Engineer: The surface this binder has to hold is awkward. It is mostly greasy, with tryptophan, proline, valine and isoleucine side chains, but it also has stretches of exposed backbone that want hydrogen-bond partners and an acid or two that want a positive charge. How does one nanobody loop satisfy all of that? Here are the sequences, with residues counted straight along each chain.

Target, thioredoxin from Strongyloidea: VIVSVIQVINSTSPVVVDFHADWCGPCRTLGPRLEEKVSGRNGAVLMAKINIDQAGELAMDYGVTAVPTVMSFKNGERIGMFTGVISDDEIDDFLDDAVNH

Starting nanobody: QVQLVQSGGGLVQAGGSLRLSCAASVRGFSITTMGWYRQAPGKQRELVADISSDGSTNYADSGKGRFTISRDNAKNTVYLQMNRLKPEDTAVYYCHAEFEGESAFDAWGQGTQVTVSS

Folding the sequences together gives this model.
């Protein structure tokens, strides 16, 4: 998973990374919504999930201190970030920004 | 922005006591639950204790009867009193809080090392 995440972050395609934890209630709300929206874009954006308790060092390296935190990347460069459960329209804007970057 | 600043911890002999504290700094959000998790080398992070804003407490079995959690709502600060410490309590202890406002999220502090020598 960690190797897979690193490869995806460095992809030339836009990628979103969902930092989450098993104990995180809001993560269970956001995760499925984000997955559905990414799936609906037919490969225009890739998705990876990082469990912060299993990959804590990686989460720290990216400055994650709260969950859920979602970051978007293209060519290894962070494009955007949000924390917490945001609206469907805001998620769509976030994904569209990543795709159009 | 949210910040949780921990203090306390350190090295103590078995049977000793330590008190951990954690102050939350936040604007625009309420803090519903505060608590403590710990992580020993090679293990997953586990709950130690938490306390709701109304004072309701929850304790993991590992520290039940030895640990006491308390909360000062005016200071957004949570405390963990740890008595009769055992070597197996050795871990990094993380302050944890649940936030609610325009969005909902959980955050944690920087971690405090607790080492219990035999």
């Amino acid at each position: 998973v960690i190797v897979s995440v690193i490869q995806v972050i460095n992809s030339t395609s836009p990628v979103v990374v969902d930092f989450h934890a098993d104990w995180c209630g809001p993560c269970r709300t956001l995760g499925p919504r984000l997955e559905e929206k990414v799936s609906g874009r037919n490969g225009a954006v890739l998705m990876a999930k990082i469990n912060i308790d299993q990959a804590g060092e990686l989460a720290m390296d990216y400055g994650v201190t709260a969950v859920p935190t979602v970051m978007s990347f293209k060519n290894g460069e962070r494009i955007g970030m949000f924390t917490g459960v945001i609206s469907d329209d805001e998620i769509d804007d976030f994904l569209d920004d990543a795709v159009n970057h | 922005q949210v910040q949780l600043v921990q203090s306390g911890g350190g090295l103590v002999q078995a049977g000793g006591s330590l008190r951990l504290s954690c102050a939350a700094s936040v604007r625009g959000f309420s803090i519903t639950t505060m608590g403590w998790y710990r992580q020993a080398p090679g293990k997953q992070r586990e709950l130690v204790a938490d306390i709701s804003s109304d004072g309701s407490t929850n304790y993991a079995d590992s520290g039940k009867g030895r640990f006491t959690i308390s909360r000062d709502n005016a200071k957004n600060t949570v405390y963990l009193q740890m008595n009769r410490l055992k070597p197996e309590d050795t871990a990094v202890y993380y302050c944890h809080a649940e936030f609610e406002g325009e969005s909902a999220f959980d955050a944690w502090g920087q971690g405090t090392q607790v080492t219990v020598s035999s």

Analyst: Thioredoxin is a small enzyme that reduces disulfide bonds, and its W23-C24-G25-P26 stretch belongs to the active site. Both the interfaces and the changes in binding discussed here are a model's estimates, not laboratory measurements. For the starting binder, the model cannot settle on a pose, so its contacts are unknown.

Engineer: Begin in the third binding loop, CDR3, with F to E at position 105. With no settled pose, we can't say what F105 touches. True or false: compared with the incumbent, this swap changes predicted binding very little?

Analyst: False; predicted binding deteriorates, and the starting design stays the incumbent. E105 has no dependable pose either. A likely reason is that glutamate puts a negative charge where an aromatic ring was, facing a largely apolar surface.

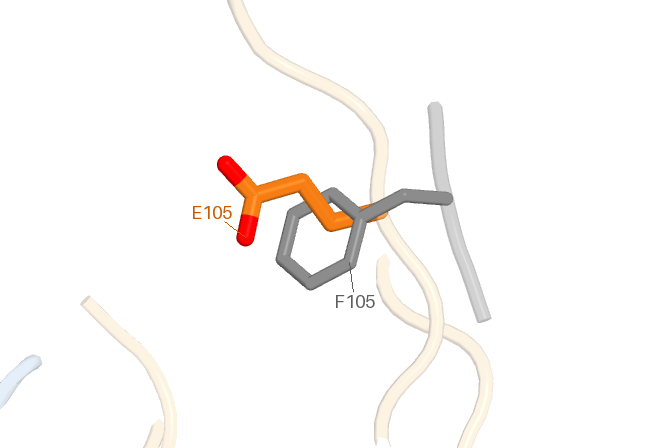
F to E at binder position 105, old side chain gray and new one orange, with the old binder laid onto the new pose; target residues are blue in these close-ups, but none is near enough to be drawn here. Each close-up shows one of several predicted models, with close polar atoms joined by dashes; the text follows the consensus of the predictions, so the two can differ.

Engineer: Same position, but greasy this time: F to L at position 105. The old contacts are still unknown. Should this variant be considered a downgrade?

Analyst: Yes, a predicted downgrade, so the incumbent stays. L105 is not confidently placed. Leucine keeps the greasy character but loses the ring, which suggests that aromaticity matters here.

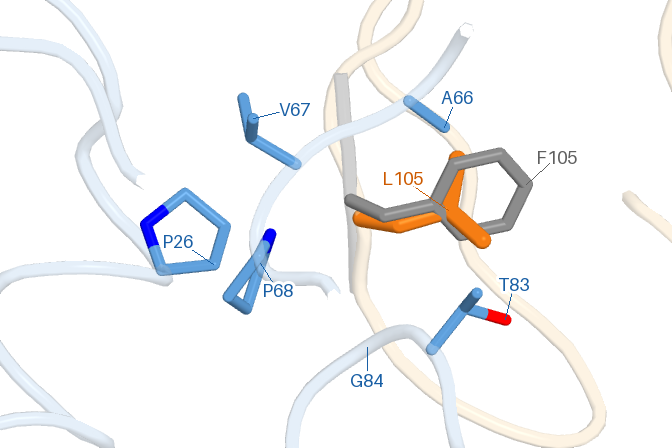
F to L at binder position 105, with target residues P26, A66, V67, P68, T83 and G84.

Engineer: Next door, D to F at position 106. D106 is also unplaced in the incumbent. Does the swap raise, lower or preserve binding?

Analyst: It lowers it, by the model's estimate, and the incumbent is unchanged. F106 has no reliable pose, so the contacts offer no explanation. Trading a charge for a large ring is evidently not enough by itself.

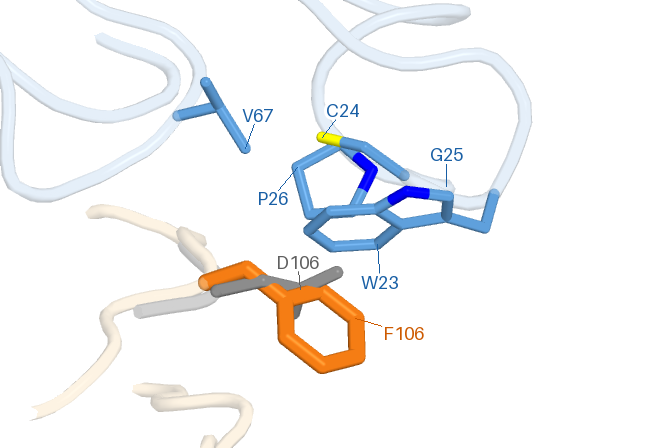
D to F at binder position 106, with target residues W23, C24, G25, P26 and V67.

Engineer: Then keep the charge and lengthen the side chain: D to E at position 106, from the same unplaced aspartate. What is the expected outcome?

Analyst: Probably unchanged binding, so the incumbent is kept. This variant does get a settled pose: E106 lies against the target's W23, and its backbone hydrogen-bonds to the backbone of V67. The negative charge is the same as before, which may be why little shifts.

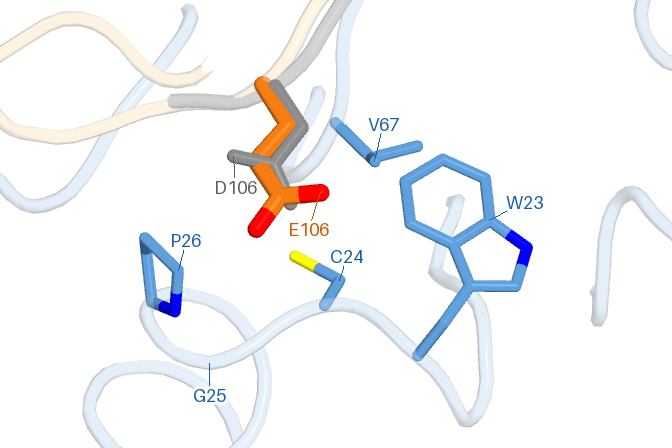
D to E at binder position 106, with target residues W23, C24, G25, P26 and V67.

Engineer: Now S to G at position 103, also in CDR3, where the serine's contacts are unresolved. True or false: predicted binding changes very little?

Analyst: True, on the model's estimate, and the incumbent stays. G103 is no better resolved than the serine. The swap removes only a small hydroxyl-bearing side chain, so a small effect is plausible.

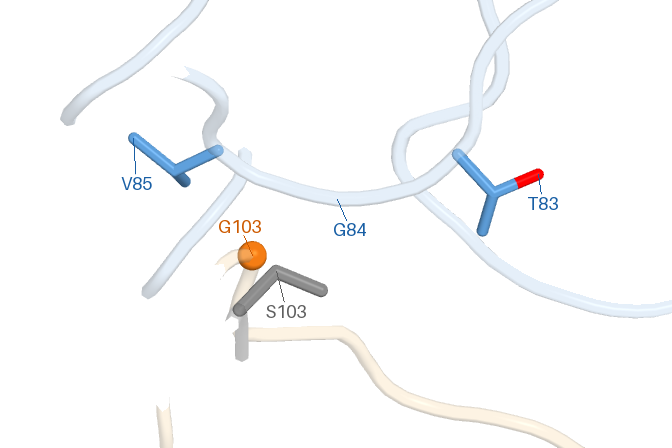
S to G at binder position 103, with target residues T83, G84 and V85.

Engineer: At the end of the loop, A to Y at position 107. Again we have no trustworthy contacts for the alanine. Is this variant a downgrade?

Analyst: Yes, a downgrade in the predictions, and the incumbent holds. Y107 has no confident placement. Tyrosine is far larger than alanine, and the added bulk may be hard to fit.

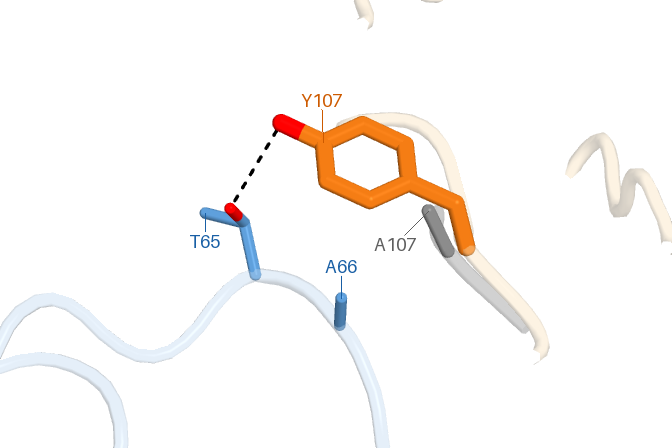
A to Y at binder position 107, with target residues T65 and A66.

Engineer: Back to position 106, this time D to G, which removes the side chain altogether. The aspartate's contacts remain unknown. Does this raise, lower or preserve binding?

Analyst: It raises it, and by a large margin in the model, so the G106 design becomes the incumbent. The pose is now settled, with G106's backbone hydrogen-bonded to the backbone of V67. E106 made that bond too, so the bond alone can't account for the gain. Removing a charged side chain from a mostly apolar neighborhood probably helps.

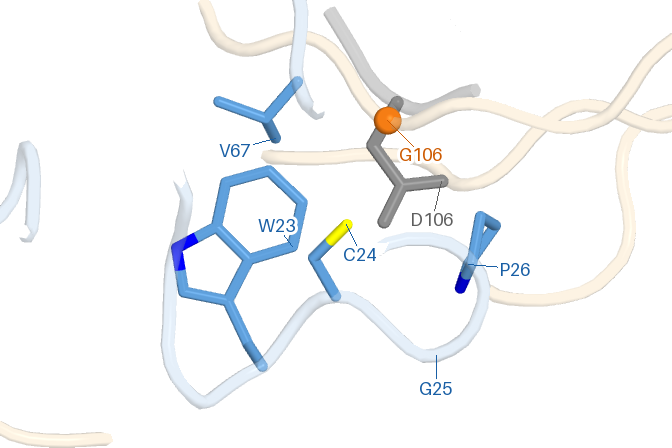
D to G at binder position 106, with target residues W23, C24, G25, P26 and V67.

Engineer: With a pose in hand, A97 in CDR3 can be seen just grazing W23. Take A to F at position 97. What is the expected outcome?

Analyst: Probably diminished binding, and severely so; the G106 design remains the incumbent. F97 leaves the model without a confident pose. The alanine's neighborhood probably has little room for a large ring.

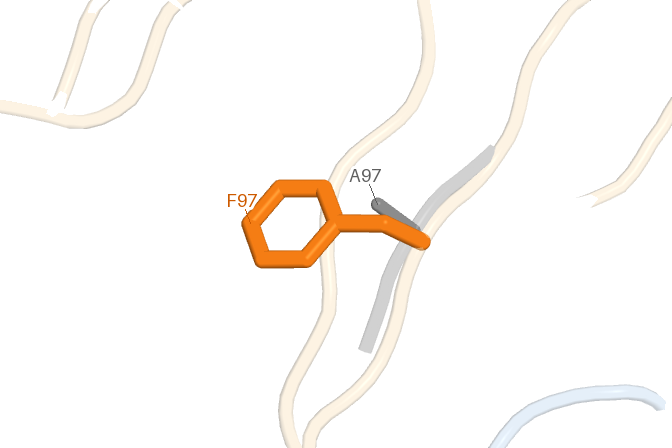
A to F at binder position 97, the variant laid onto the earlier design's pose, with no target residue near enough to be drawn.

Engineer: Perhaps a flexible chain fits better: A to M at position 97, replacing the same light touch on W23. True or false: predicted binding changes very little?

Analyst: False; it deteriorates, again by a large margin, and the incumbent stays. M97 has no settled pose. Since a flexible chain fares as badly as a ring, size looks like the shared problem.

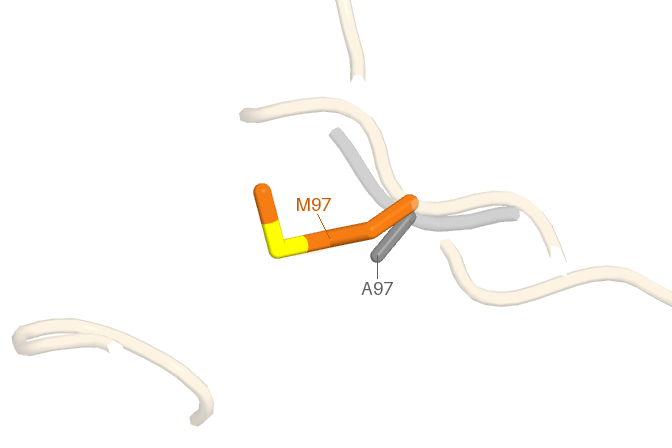
A to M at binder position 97, the variant laid onto the earlier design's pose, with no target residue near enough to be drawn.

Engineer: A104 sits against P26, and its backbone hydrogen-bonds to the backbone of V85. Consider A to S at position 104. Is that a downgrade?

Analyst: No, essentially a lateral move in the predictions, so the incumbent is retained. S104 keeps both the P26 contact and the backbone bond to V85. Serine is nearly as small as alanine, which fits.

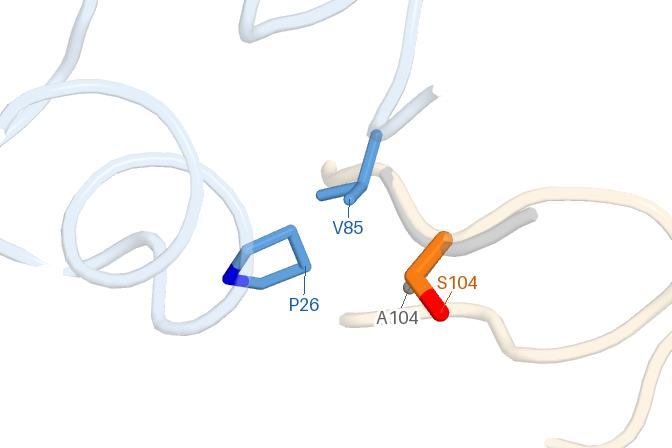
A to S at binder position 104, with target residues P26 and V85.

Engineer: F to L at position 105 deserves a second look on the new incumbent. F105 now lies at the edge of contact with P26, A66, V67, P68 and G84. Does leucine raise, lower or preserve binding?

Analyst: It lowers it, with a large predicted loss, and the incumbent stays. The confident pose disappears. As before, a greasy side chain without the ring appears to be a poor substitute.

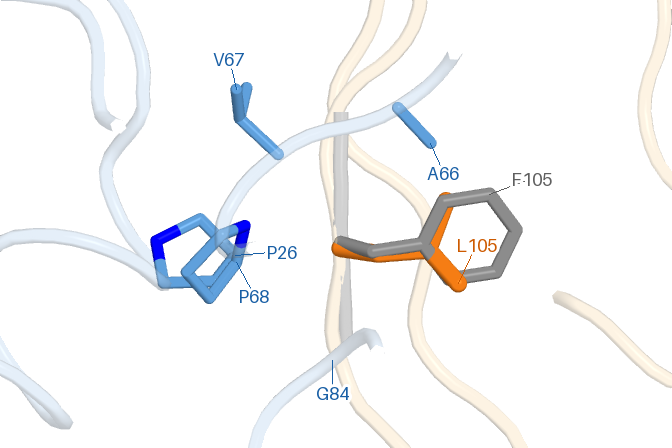
F to L at binder position 105 in the later design, with target residues P26, A66, V67, P68 and G84.

Engineer: G106 contributes only its backbone bond to V67. What is the expected outcome of G to M at position 106?

Analyst: Probably unchanged binding, so glycine stays in the incumbent. M106 keeps the V67 bond and adds contacts with W23, C24 and P26, while S103 gains G84 and F105 gains T83. Against that, E98 loses its side-chain hydrogen bond to the backbone of G25. The gains and the loss may roughly cancel.

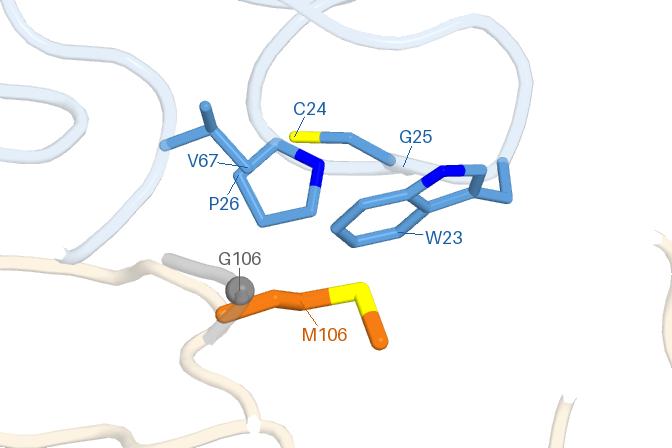
G to M at binder position 106, with target residues W23, C24, G25, P26 and V67.

Engineer: S103 only brushes T83, G84 and V85. Suppose we reach further, with S to R at position 103. True or false: predicted binding changes very little?

Analyst: False; predicted binding improves, and the R103 design becomes the incumbent. The arginine side chain hydrogen-bonds to the backbone of T83 and rests against I86. Its length and polar end probably let it make both contacts, which serine did not.

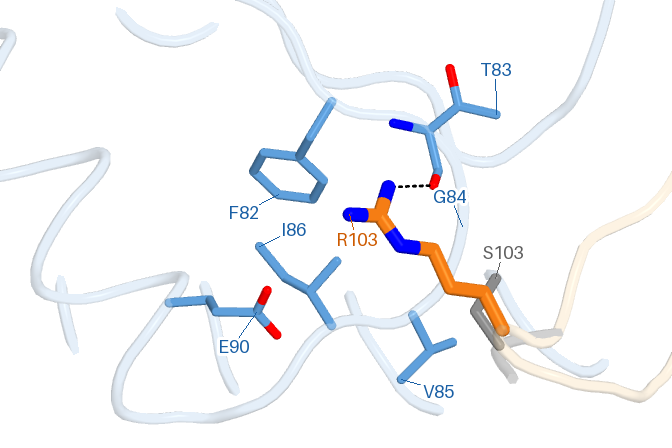
S to R at binder position 103, with target residues F82, T83, G84, V85, I86 and E90.

Engineer: Now G to P at position 106, where the glycine still makes its backbone bond to V67. Is this variant a downgrade?

Analyst: Yes, a steep downgrade in the predictions, and the incumbent stands. The model no longer finds a confident pose. Proline's ring stiffens the backbone, which may be costly where the backbone itself makes the contact.

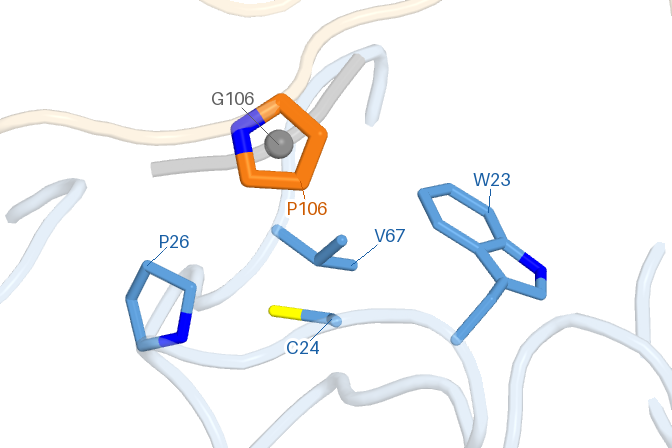
G to P at binder position 106, with target residues W23, C24, P26 and V67.

Engineer: At the start of CDR3, H96 rests on W23. Does H to W at position 96 raise, lower or preserve binding?

Analyst: It preserves it, as far as the model can tell, so the incumbent keeps its histidine. W96 still covers W23, and the framework residue L47 now touches W23 too. One aromatic ring replacing another probably explains the small effect.

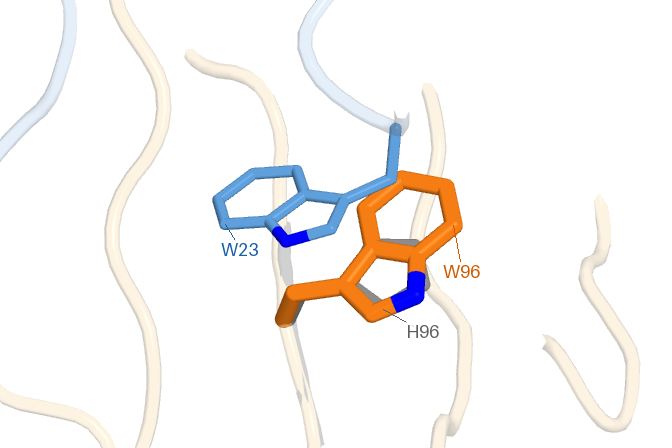
H to W at binder position 96, with target residue W23.

Engineer: One more side chain for position 106: G to N, starting from the same backbone bond to V67. What is the expected outcome?

Analyst: Probably diminished binding, by a wide margin, and the incumbent stays. N106 keeps the V67 bond and touches W23, while F105 gains T83 and A107 gains A66. But E98 loses both its bond to G25 and its contact with P26, and R103 comes away from I86. Those losses are a plausible cause.

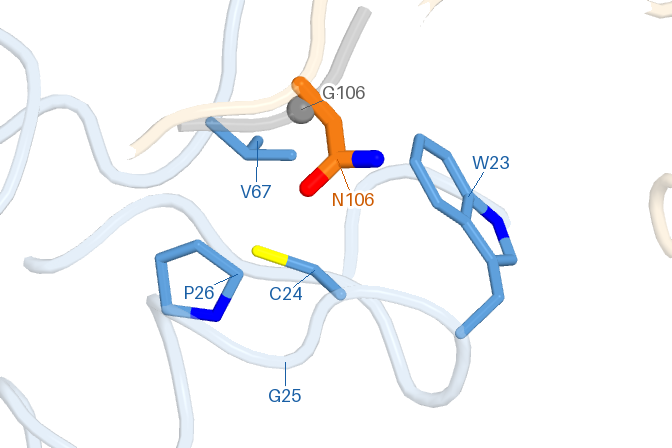
G to N at binder position 106, with target residues W23, C24, G25, P26 and V67.

Engineer: F105 now sits against A66. Try F to G at position 105. True or false: predicted binding changes very little?

Analyst: False; it deteriorates badly in the model, and the incumbent is unchanged. G105 comes with no confident pose. Glycine has no side chain to replace the lost ring.

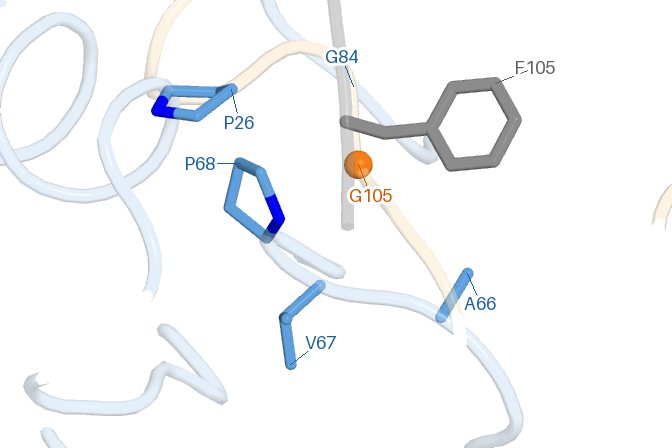
F to G at binder position 105, the variant laid onto the earlier design's pose, with target residues P26, A66, V67, P68 and G84.

Engineer: E98's side chain hydrogen-bonds to the backbone of G25 and lies against P26. Consider E to D at position 98, which keeps the charge on a shorter chain. Is it a downgrade?

Analyst: No, a predicted upgrade, and the D98 design becomes the incumbent. D98 keeps both contacts, while Y37 in the framework newly touches D53. The shorter acid may simply fit better, though the contacts only partly explain the gain.

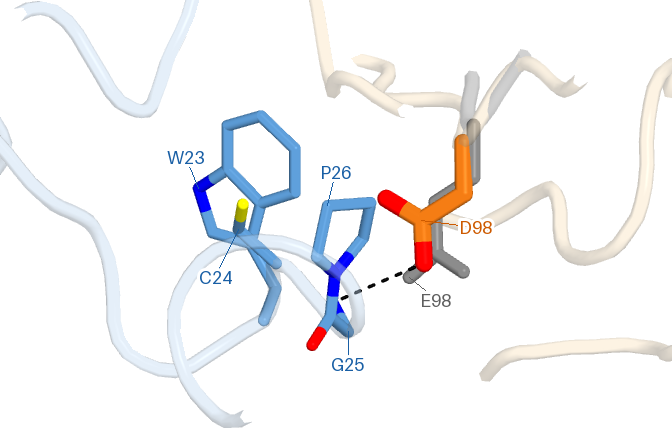
E to D at binder position 98, with target residues W23, C24, G25 and P26.

Engineer: So which design is the overall best, and what does it look like?

Analyst: That same D98 design, which also carries R103 and G106. It is predicted to bind far better than the start, and its pose is confident.

Best design: QVQLVQSGGGLVQAGGSLRLSCAASVRGFSITTMGWYRQAPGKQRELVADISSDGSTNYADSGKGRFTISRDNAKNTVYLQMNRLKPEDTAVYYCHADFEGERAFGAWGQGTQVTVSS

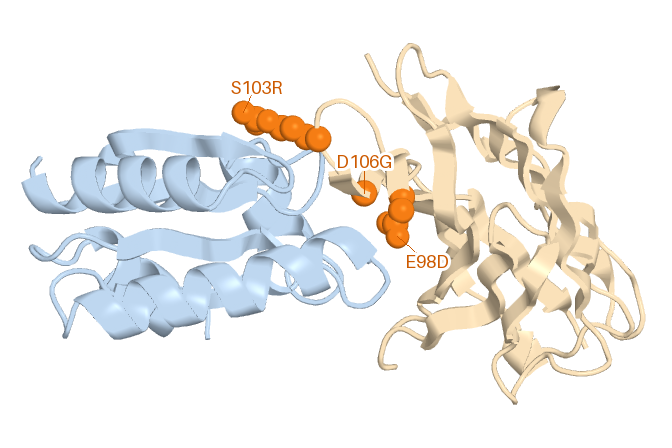
The whole final complex, target pale blue and binder pale orange, with side chains that differ from the start shown as orange spheres.

Engineer: What, then, does this target want from a binder?

Analyst: The predictions favor an aromatic at 105, since glutamate, leucine and glycine all lose there. They favor small residues at 97 and 104, though 104 was tried only with serine; the one large residue tried at 107 also loses. At 98, a short acid that can reach the backbone of G25 looks best. At 103, a long, polar arginine outdoes serine, while glycine merely matched serine in the starting design.

Position 106 favors glycine, with its backbone bonded to V67. Methionine is about as good there, but asparagine and proline are costly, and asparagine shows that keeping the V67 bond is not sufficient. At 96, either histidine or tryptophan can cover W23.

The framework helps as well. Y37 touches W23 and hydrogen-bonds to D53, R45 forms a salt bridge with D53, and W108 spreads over W23, I52, V64, T65, A66 and V67. None of those three was varied, so their importance is inferred from contacts alone. What the predictions advise against is bulk at 97, loss of the ring at 105, and a charged or stiff residue at 106.